User: A histidine flanked by a tyrosine and an arginine marks this site on the bacterial head-to-tail stopper. How does the starting nanobody meet it?

Target: MAGIPRWLLAQAGQAVTIEPYEGSGAYGDVFGPPVTVRAVVDASRRLVRNEAGAEVVSETTLYAPLSTVAPAGSRVTLADGTRSTVITAKRRDGRRLPVPSHLEVVLT

Nanobody: EVQLVESGGGLVQPGRSLTLSCAASGFTISNNAMGWYRQAPGKQRELVAAIFDVFTWYADSVKGRFTISRDNAKNSIYLQMNSLRPEDTALYYCAAWENRTDEDYWGQGTQVTVSS

Predicted complex (target, then binder):
């Protein structure tokens, strides 16, 4: 399974910071420590369905390495400082063609 | 029933352009990696371009001349072929690969002939 080439992440990607959603605790939502990954950022507005099946508007999609941990509810800070929340994260398998397998991270 | 239907082939002079189209029915193209293959007489079928999400791939022989694209609203992929050469003469197929079922789907092909 081929992932996103490192040269492509270096040239077209940007550093984004992800605080993975870890559930609710006694004092509200719980997030893991911030992790910086390089991802290709697509700032294309689209209508998507969240995990509850509701239609919501997404302003940005990340295409990130498969190792990225970004469950729905995770907080994301883009390179320009914009803060967003993960709507969905889906594994996308390019297995039989010479295109990379990746994580599609759909943001608010 | 899944179907892939190619169109846009023809006879053109060297240096000219063609656009191939592949219309899909029976599945949603945005969920799958898709590609264009070609086969010239007496040669093995070769992958010339592929698309998956924002990612594209091109064979070295066509880089800079061919562009693959996708239109999700029309459930179609395209191959823009510029600066055509006689060695691009082939039967061009679009293909999709469904990883879960291990099934691949192929069109019947559209002929491209580049000749003076």
């Amino acid at each position: 399974m081929a992932g996103i080439p490192r040269w492509l992440l270096a040239q077209a990607g940007q550093a984004v910071t992800i605080e993975p959603y870890e559930g609710s605790g006694a004092y509200g939502d719980v997030f893991g420590p911030p992790v910086t990954v390089r991802a290709v950022v697509d700032a294309s507005r689209r209508l998507v369905r969240n995990e509850a099946g509701a239609e919501v508007v997404s302003e940005t999609t990340l295409y990130a390495p498969l190792s990225t941990v970004a469950p729905a509810g995770s907080r994301v800070t883009l390179a320009d400082g914009t803060r967003s929340t993960v709507i969905t994260a889906k594994r996308r398998d390019g297995r039989r063609l010479p295109v990379p397998s990746h994580l599609e991270v759909v943001l608010t | 029933e899944v179907q892939l239907v190619e169109s846009g082939g023809g006879l053109v002079q060297p240096g000219r352009s063609l656009t191939l189209s592949c219309a899909a029915s029976g599945f949603t193209i945005s969920n799958n990696a898709m590609g264009w293959y070609r086969q010239a007489p007496g040669k093995q079928r070769e992958l010339v371009a592929a698309i998956f999400d924002v990612f594209t791939w091109y064979a070295d022989s066509v880089k800079g001349r061919f562009t693959i694209s996708r239109d999700n609203a029309k459930n179609s992929i395209y191959l823009q072929m510029n600066s055509l050469r006689p060695e691009d003469t082939a039967l061009y197929y679009c293909a999709a690969w469904e990883n879960r079922t291990d099934e691949d789907y192929w069109g019947q092909g559209t002929q491209v002939t580049v000749s003076s």

Model: All structures and binding outcomes here come from predictions of the interface, with nothing measured. Numbering is sequential along each chain. The binder's CDR2 loop covers that histidine, target His102, and its neighbors Tyr63 and Arg92. CDR1 also reaches Arg92, while CDR3 lies against the target loop carrying Arg95 and Arg96. This design is our baseline.

User: What does the first step, F52N/N99Y, do?

Model: Predicted affinity is far lower. In the baseline, binder Phe52 rests against target Arg92, Asp93, Gly94, Val99 and His102, and binder Asn99 hydrogen-bonds to target Arg95. The variant has no reliable placement. A small polar asparagine may cover that patch poorly, though either mutation could be responsible.

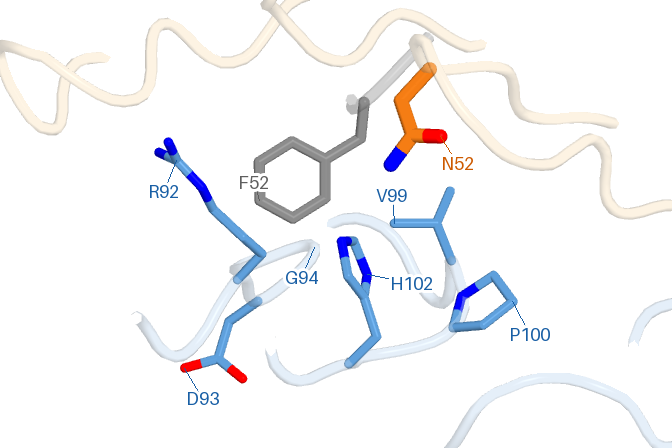
F52N, with the old side chain gray, the new one orange and target residues, including Arg92, Val99 and His102, blue. Throughout, dashed lines are the polar contacts of just the one model drawn; the description keeps to bonds found in a majority of the models.

User: And N99E alone?

Model: Predicted binding is essentially unchanged, so the baseline stays. Glutamate gives up the hydrogen bond and only grazes target Arg91, Arg92, Asp93 and Arg95. Attraction to those arginines may offset the loss.

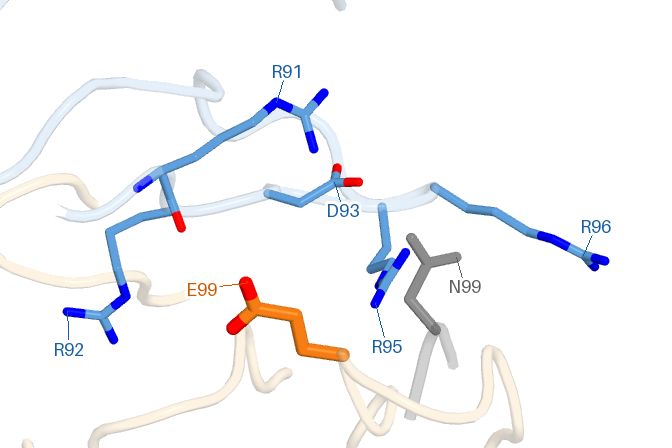
N99E beside target Arg91, Arg92, Asp93 and Arg95.

User: What about W97H/E98D in CDR3?

Model: The pair is expected to help, and becomes the baseline. Binder Trp97 lies against target Arg96, whereas the smaller histidine meets Arg95. Neither acid at binder position 98 holds a steady contact, but binder Asp104 gains a salt bridge to target Arg96. The loop may settle better overall, with neither mutation separately creditable.

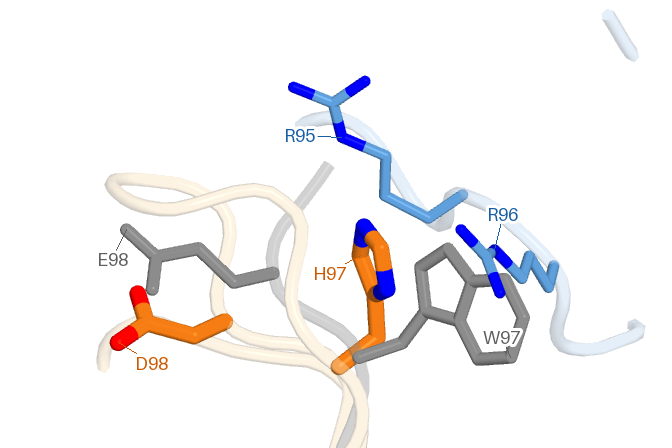
W97H/E98D with target Arg95 and Arg96.

User: How does I51L/F55L fare in CDR2?

Model: It is predicted to impair binding severely, leaving no trustworthy bound model. Binder Ile51 only brushes target Val99, but binder Phe55 nestles among target Ile4, Leu8, Tyr63, Pro100 and His102. Leucine may underfill this largely nonpolar pocket, although the pair does not isolate that effect.

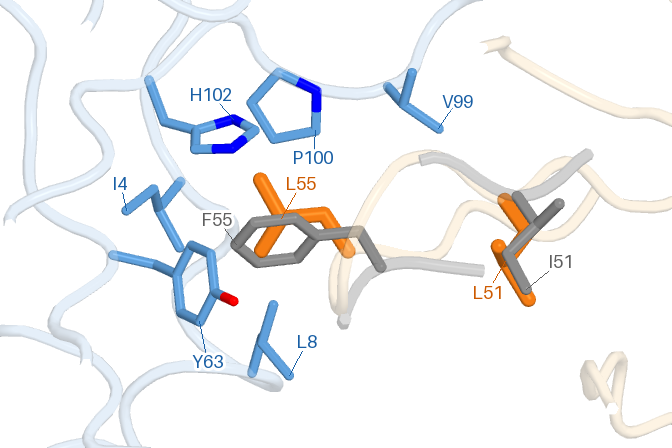
I51L/F55L near target Ile4, Leu8, Tyr63 and Val99.

User: What happens with S30G in CDR1?

Model: This is computed to be unfavorable. The backbone hydrogen bond to target Arg92 survives, so the contacts don't explain the result. Glycine might loosen the loop.

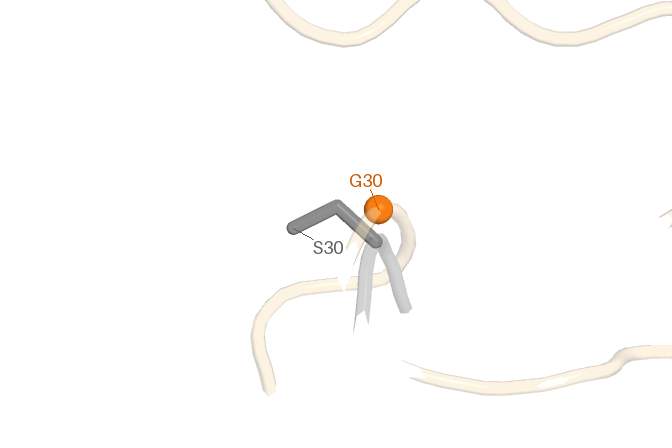
S30G, with no target residue near enough to draw.

User: And V54Y?

Model: Predicted affinity is much lower. Binder Val54 sits against target Tyr63, and the variant cannot be positioned with confidence. A bulky ring probably needs more room than this CDR2 position offers.

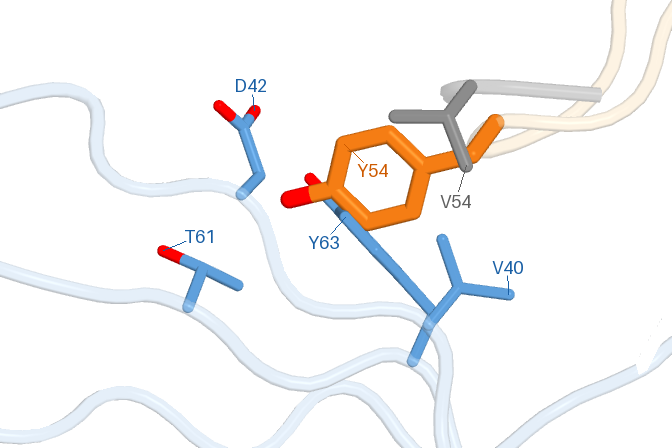
V54Y laid onto the earlier design's pose, near target Val40, Asp42, Thr61 and Tyr63.

User: What comes of F52Y/D53E?

Model: It is expected to hurt badly. Binder Asp53 contacts target Tyr63, hydrogen-bonds to His102 and forms a salt bridge with Arg92, close to the like-charged target Glu104. Lengthening that acid, or adding a hydroxyl to the closely surrounded binder Phe52, could upset the fit. No dependable pose emerges to tell which.

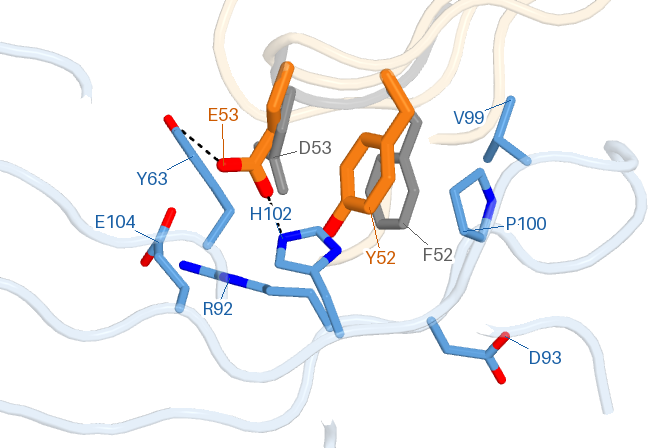
F52Y/D53E among target Tyr63, Arg92, His102 and Glu104.

User: How about F55Y?

Model: The mutation is predicted to impair binding. Tyrosine stays against target Ile4, Leu8, Pro100 and His102, but trades Tyr63 for Pro5. Its hydroxyl may shift the ring in a pocket better suited to plain phenylalanine.

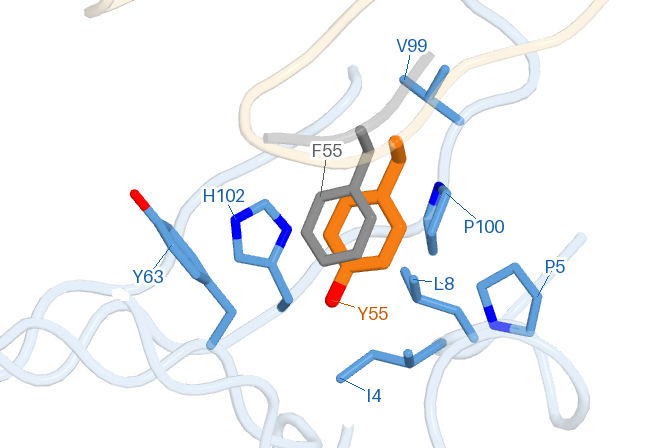
F55Y among target Ile4, Pro5, Leu8, Tyr63 and Pro100.

User: What does F52L do?

Model: Predicted affinity is higher, and the mutation joins the baseline. Leucine keeps target Arg92, Val99 and His102 while releasing Asp93 and Gly94. Nearby, binder Asn31 now leans on target Arg92, and binder Ala33 moves from target Leu97 to Gly94. Binder Ser30 loses its hydrogen bond to Arg92, and binder Asp102 a salt bridge to target Arg96. A smaller side chain that remains hydrophobic may let the loops seat better despite those losses.

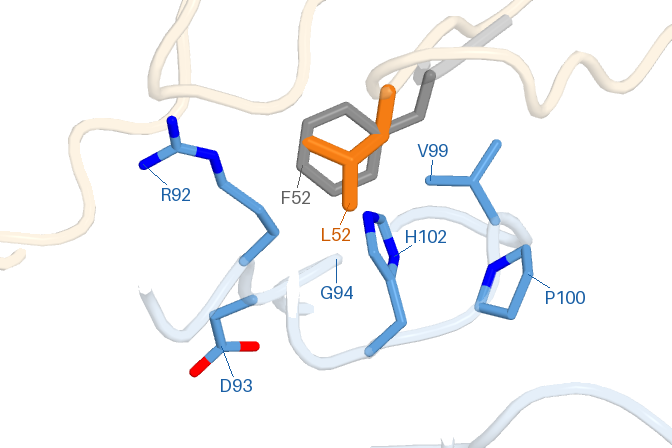
F52L against target Arg92, Gly94, Val99 and His102.

User: And N31Y/F55Y on that baseline?

Model: This step is computed to be strongly unfavorable, with no credible bound arrangement. It replaces binder Asn31, which hydrogen-bonds to target Arg92, and again adds a hydroxyl in the pocket by target Tyr63. F55Y alone is unfavorable on the earlier baseline, so it probably contributes, and a ring at position 31 may add crowding.

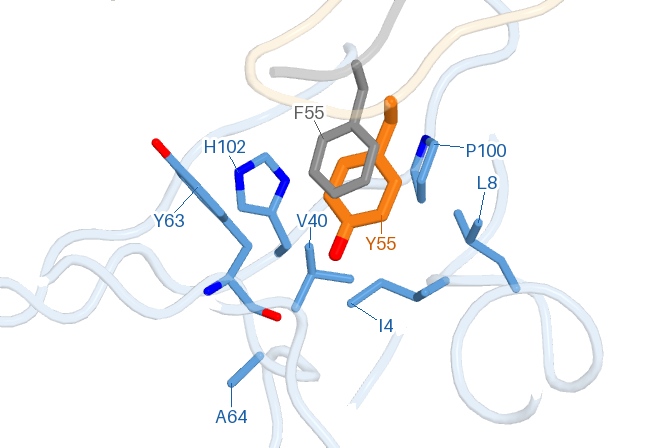
F55Y near target Ile4, Leu8, Tyr63 and His102.

User: What about N31S/D53P?

Model: Together they are expected to hurt greatly, and the binder's placement becomes uncertain. Serine may be too short to reach target Arg92 as asparagine does. Proline cannot reproduce the aspartate's hydrogen bond to target His102, and it constrains the backbone. Either could account for the drop.

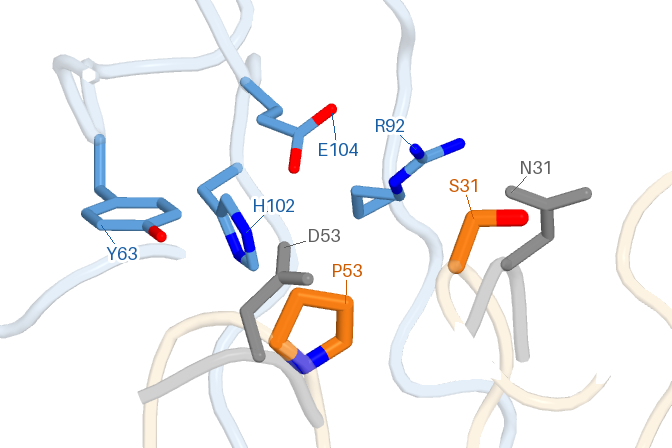
N31S/D53P laid onto the earlier design's pose, with target Tyr63, Arg92, His102 and Glu104.

User: How does A33V/N99S fare?

Model: It is predicted to improve binding, and both mutations carry forward. Where binder Ala33 meets only target Gly94, valine also reaches Arg95, Leu97 and Val99, plausibly filling a gap with its extra methyl groups. Binder Ser99 rests on target Asp93 and Arg95, which the asparagine only skims. Target Arg95 also gains a backbone hydrogen bond from binder Asp98 and a salt bridge with binder Asp104. The credit belongs to the pair.

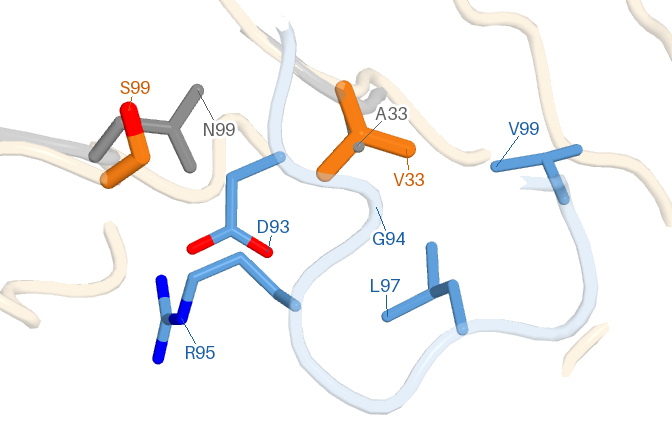
A33V/N99S along target Asp93, Gly94, Arg95, Leu97 and Val99.

User: And T56M in CDR2?

Model: It is computed to be about neutral and is not kept. Threonine and methionine both merely brush target Val99, so the longer chain seems to add little.

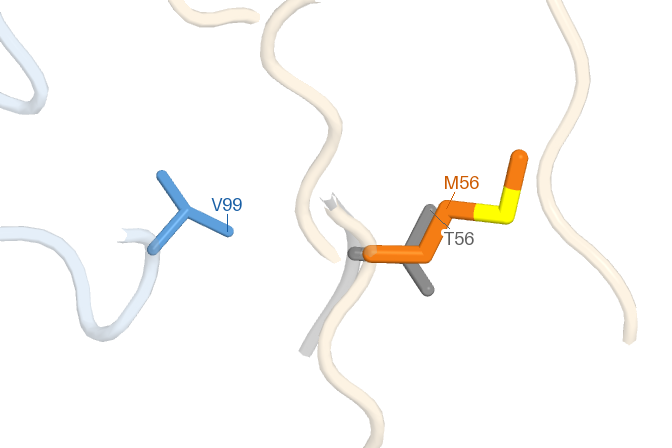
T56M beside target Val99.

User: What happens with S99G/D104Y?

Model: Predicted affinity is far lower, and no convincing complex forms. The pair removes the serine side chain lying on target Asp93 and Arg95, along with an acid that pairs with Arg95. Lost charge pairing, added bulk or a floppier CDR3 could each matter.

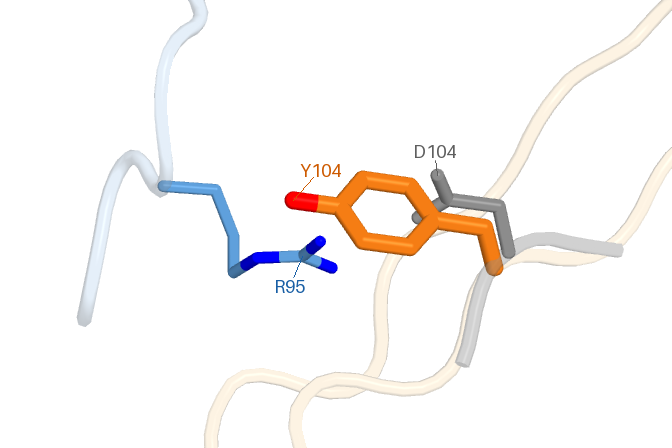
D104Y laid onto the earlier design's pose, with target Arg95.

User: What about L52E/D53M?

Model: That is predicted to impair binding sharply. It puts a charge where binder Leu52 meets target Arg92, Val99 and His102, and removes the aspartate that hydrogen-bonds to His102. This reversal of polar and nonpolar character probably mismatches the surface, though the variant's pose is too uncertain to confirm it.

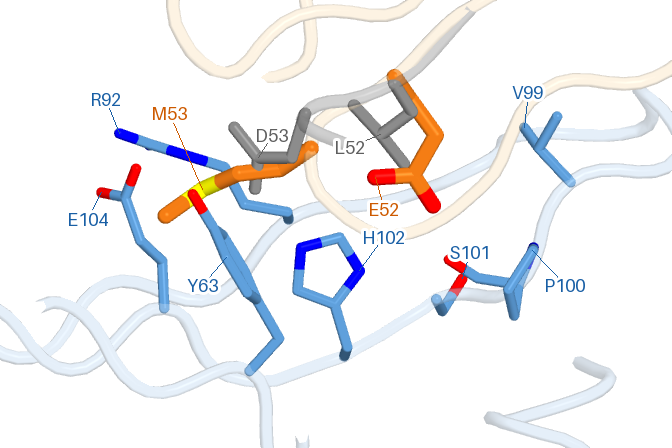
L52E/D53M laid onto the earlier design's pose, near target Arg92, Val99, His102 and Glu104.

User: And D102Y in CDR3?

Model: Predicted affinity holds roughly level, so the baseline stands. Binder Asp102 forms a salt bridge with target Arg95. Tyrosine instead lies against that arginine, makes a backbone hydrogen bond to it and hydrogen-bonds to target Asp93. Binder Ser99 and Glu103 add hydrogen bonds to Asp93 and Arg95, respectively. These gains may just balance the lost charge pair.

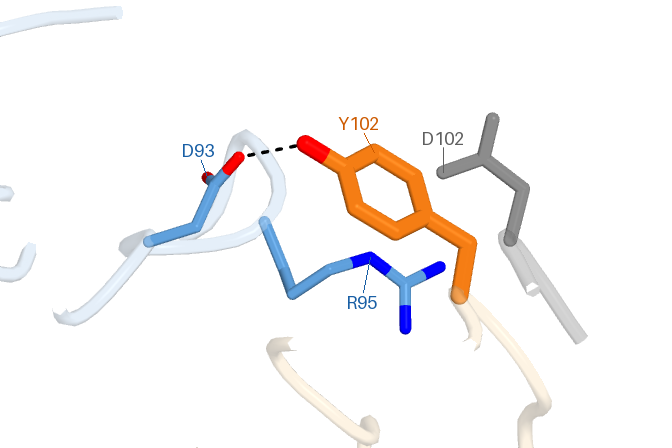
D102Y with target Asp93 and Arg95.

User: Which design ranks highest overall?

Model: The one carrying A33V/F52L/W97H/E98D/N99S, with a confidently modelled interface and far higher predicted affinity than the start.

Sequence: EVQLVESGGGLVQPGRSLTLSCAASGFTISNNVMGWYRQAPGKQRELVAAILDVFTWYADSVKGRFTISRDNAKNSIYLQMNSLRPEDTALYYCAAHDSRTDEDYWGQGTQVTVSS

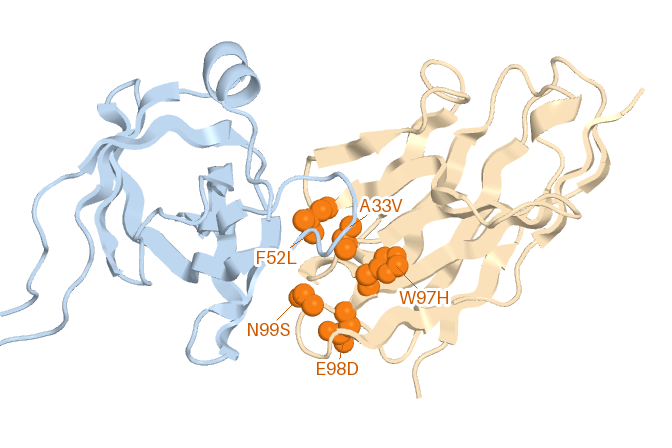
The whole final complex, target pale blue and binder pale orange, with side chains that differ from the start as orange spheres.

User: So what does this target want from a binder?

Model: The predictions favor a closely fitted CDR2: leucine at 52 against target Val99 and His102, aspartate at 53 bonding to His102, compact valine at 54 on Tyr63, and phenylalanine at 55 in the pocket by Ile4 and Leu8. Binder Leu47, Ala50 and Trp57 cover target Leu97 and Pro98, though no step varies them.

They also favor binder Asn31 at target Arg92, Val33 along the adjoining target loop, and a CDR3 that surrounds target Arg95 with His97, Ser99 and aspartates. These preferences, like that for Asp53, rest on paired mutations. Binder positions 56 and 102 show some tolerance. The predictions argue against glycine at 30, bulk at 54 and a hydroxyl at 55, and against combinations that make 52 polar, replace Asp53 or remove the charge at 104.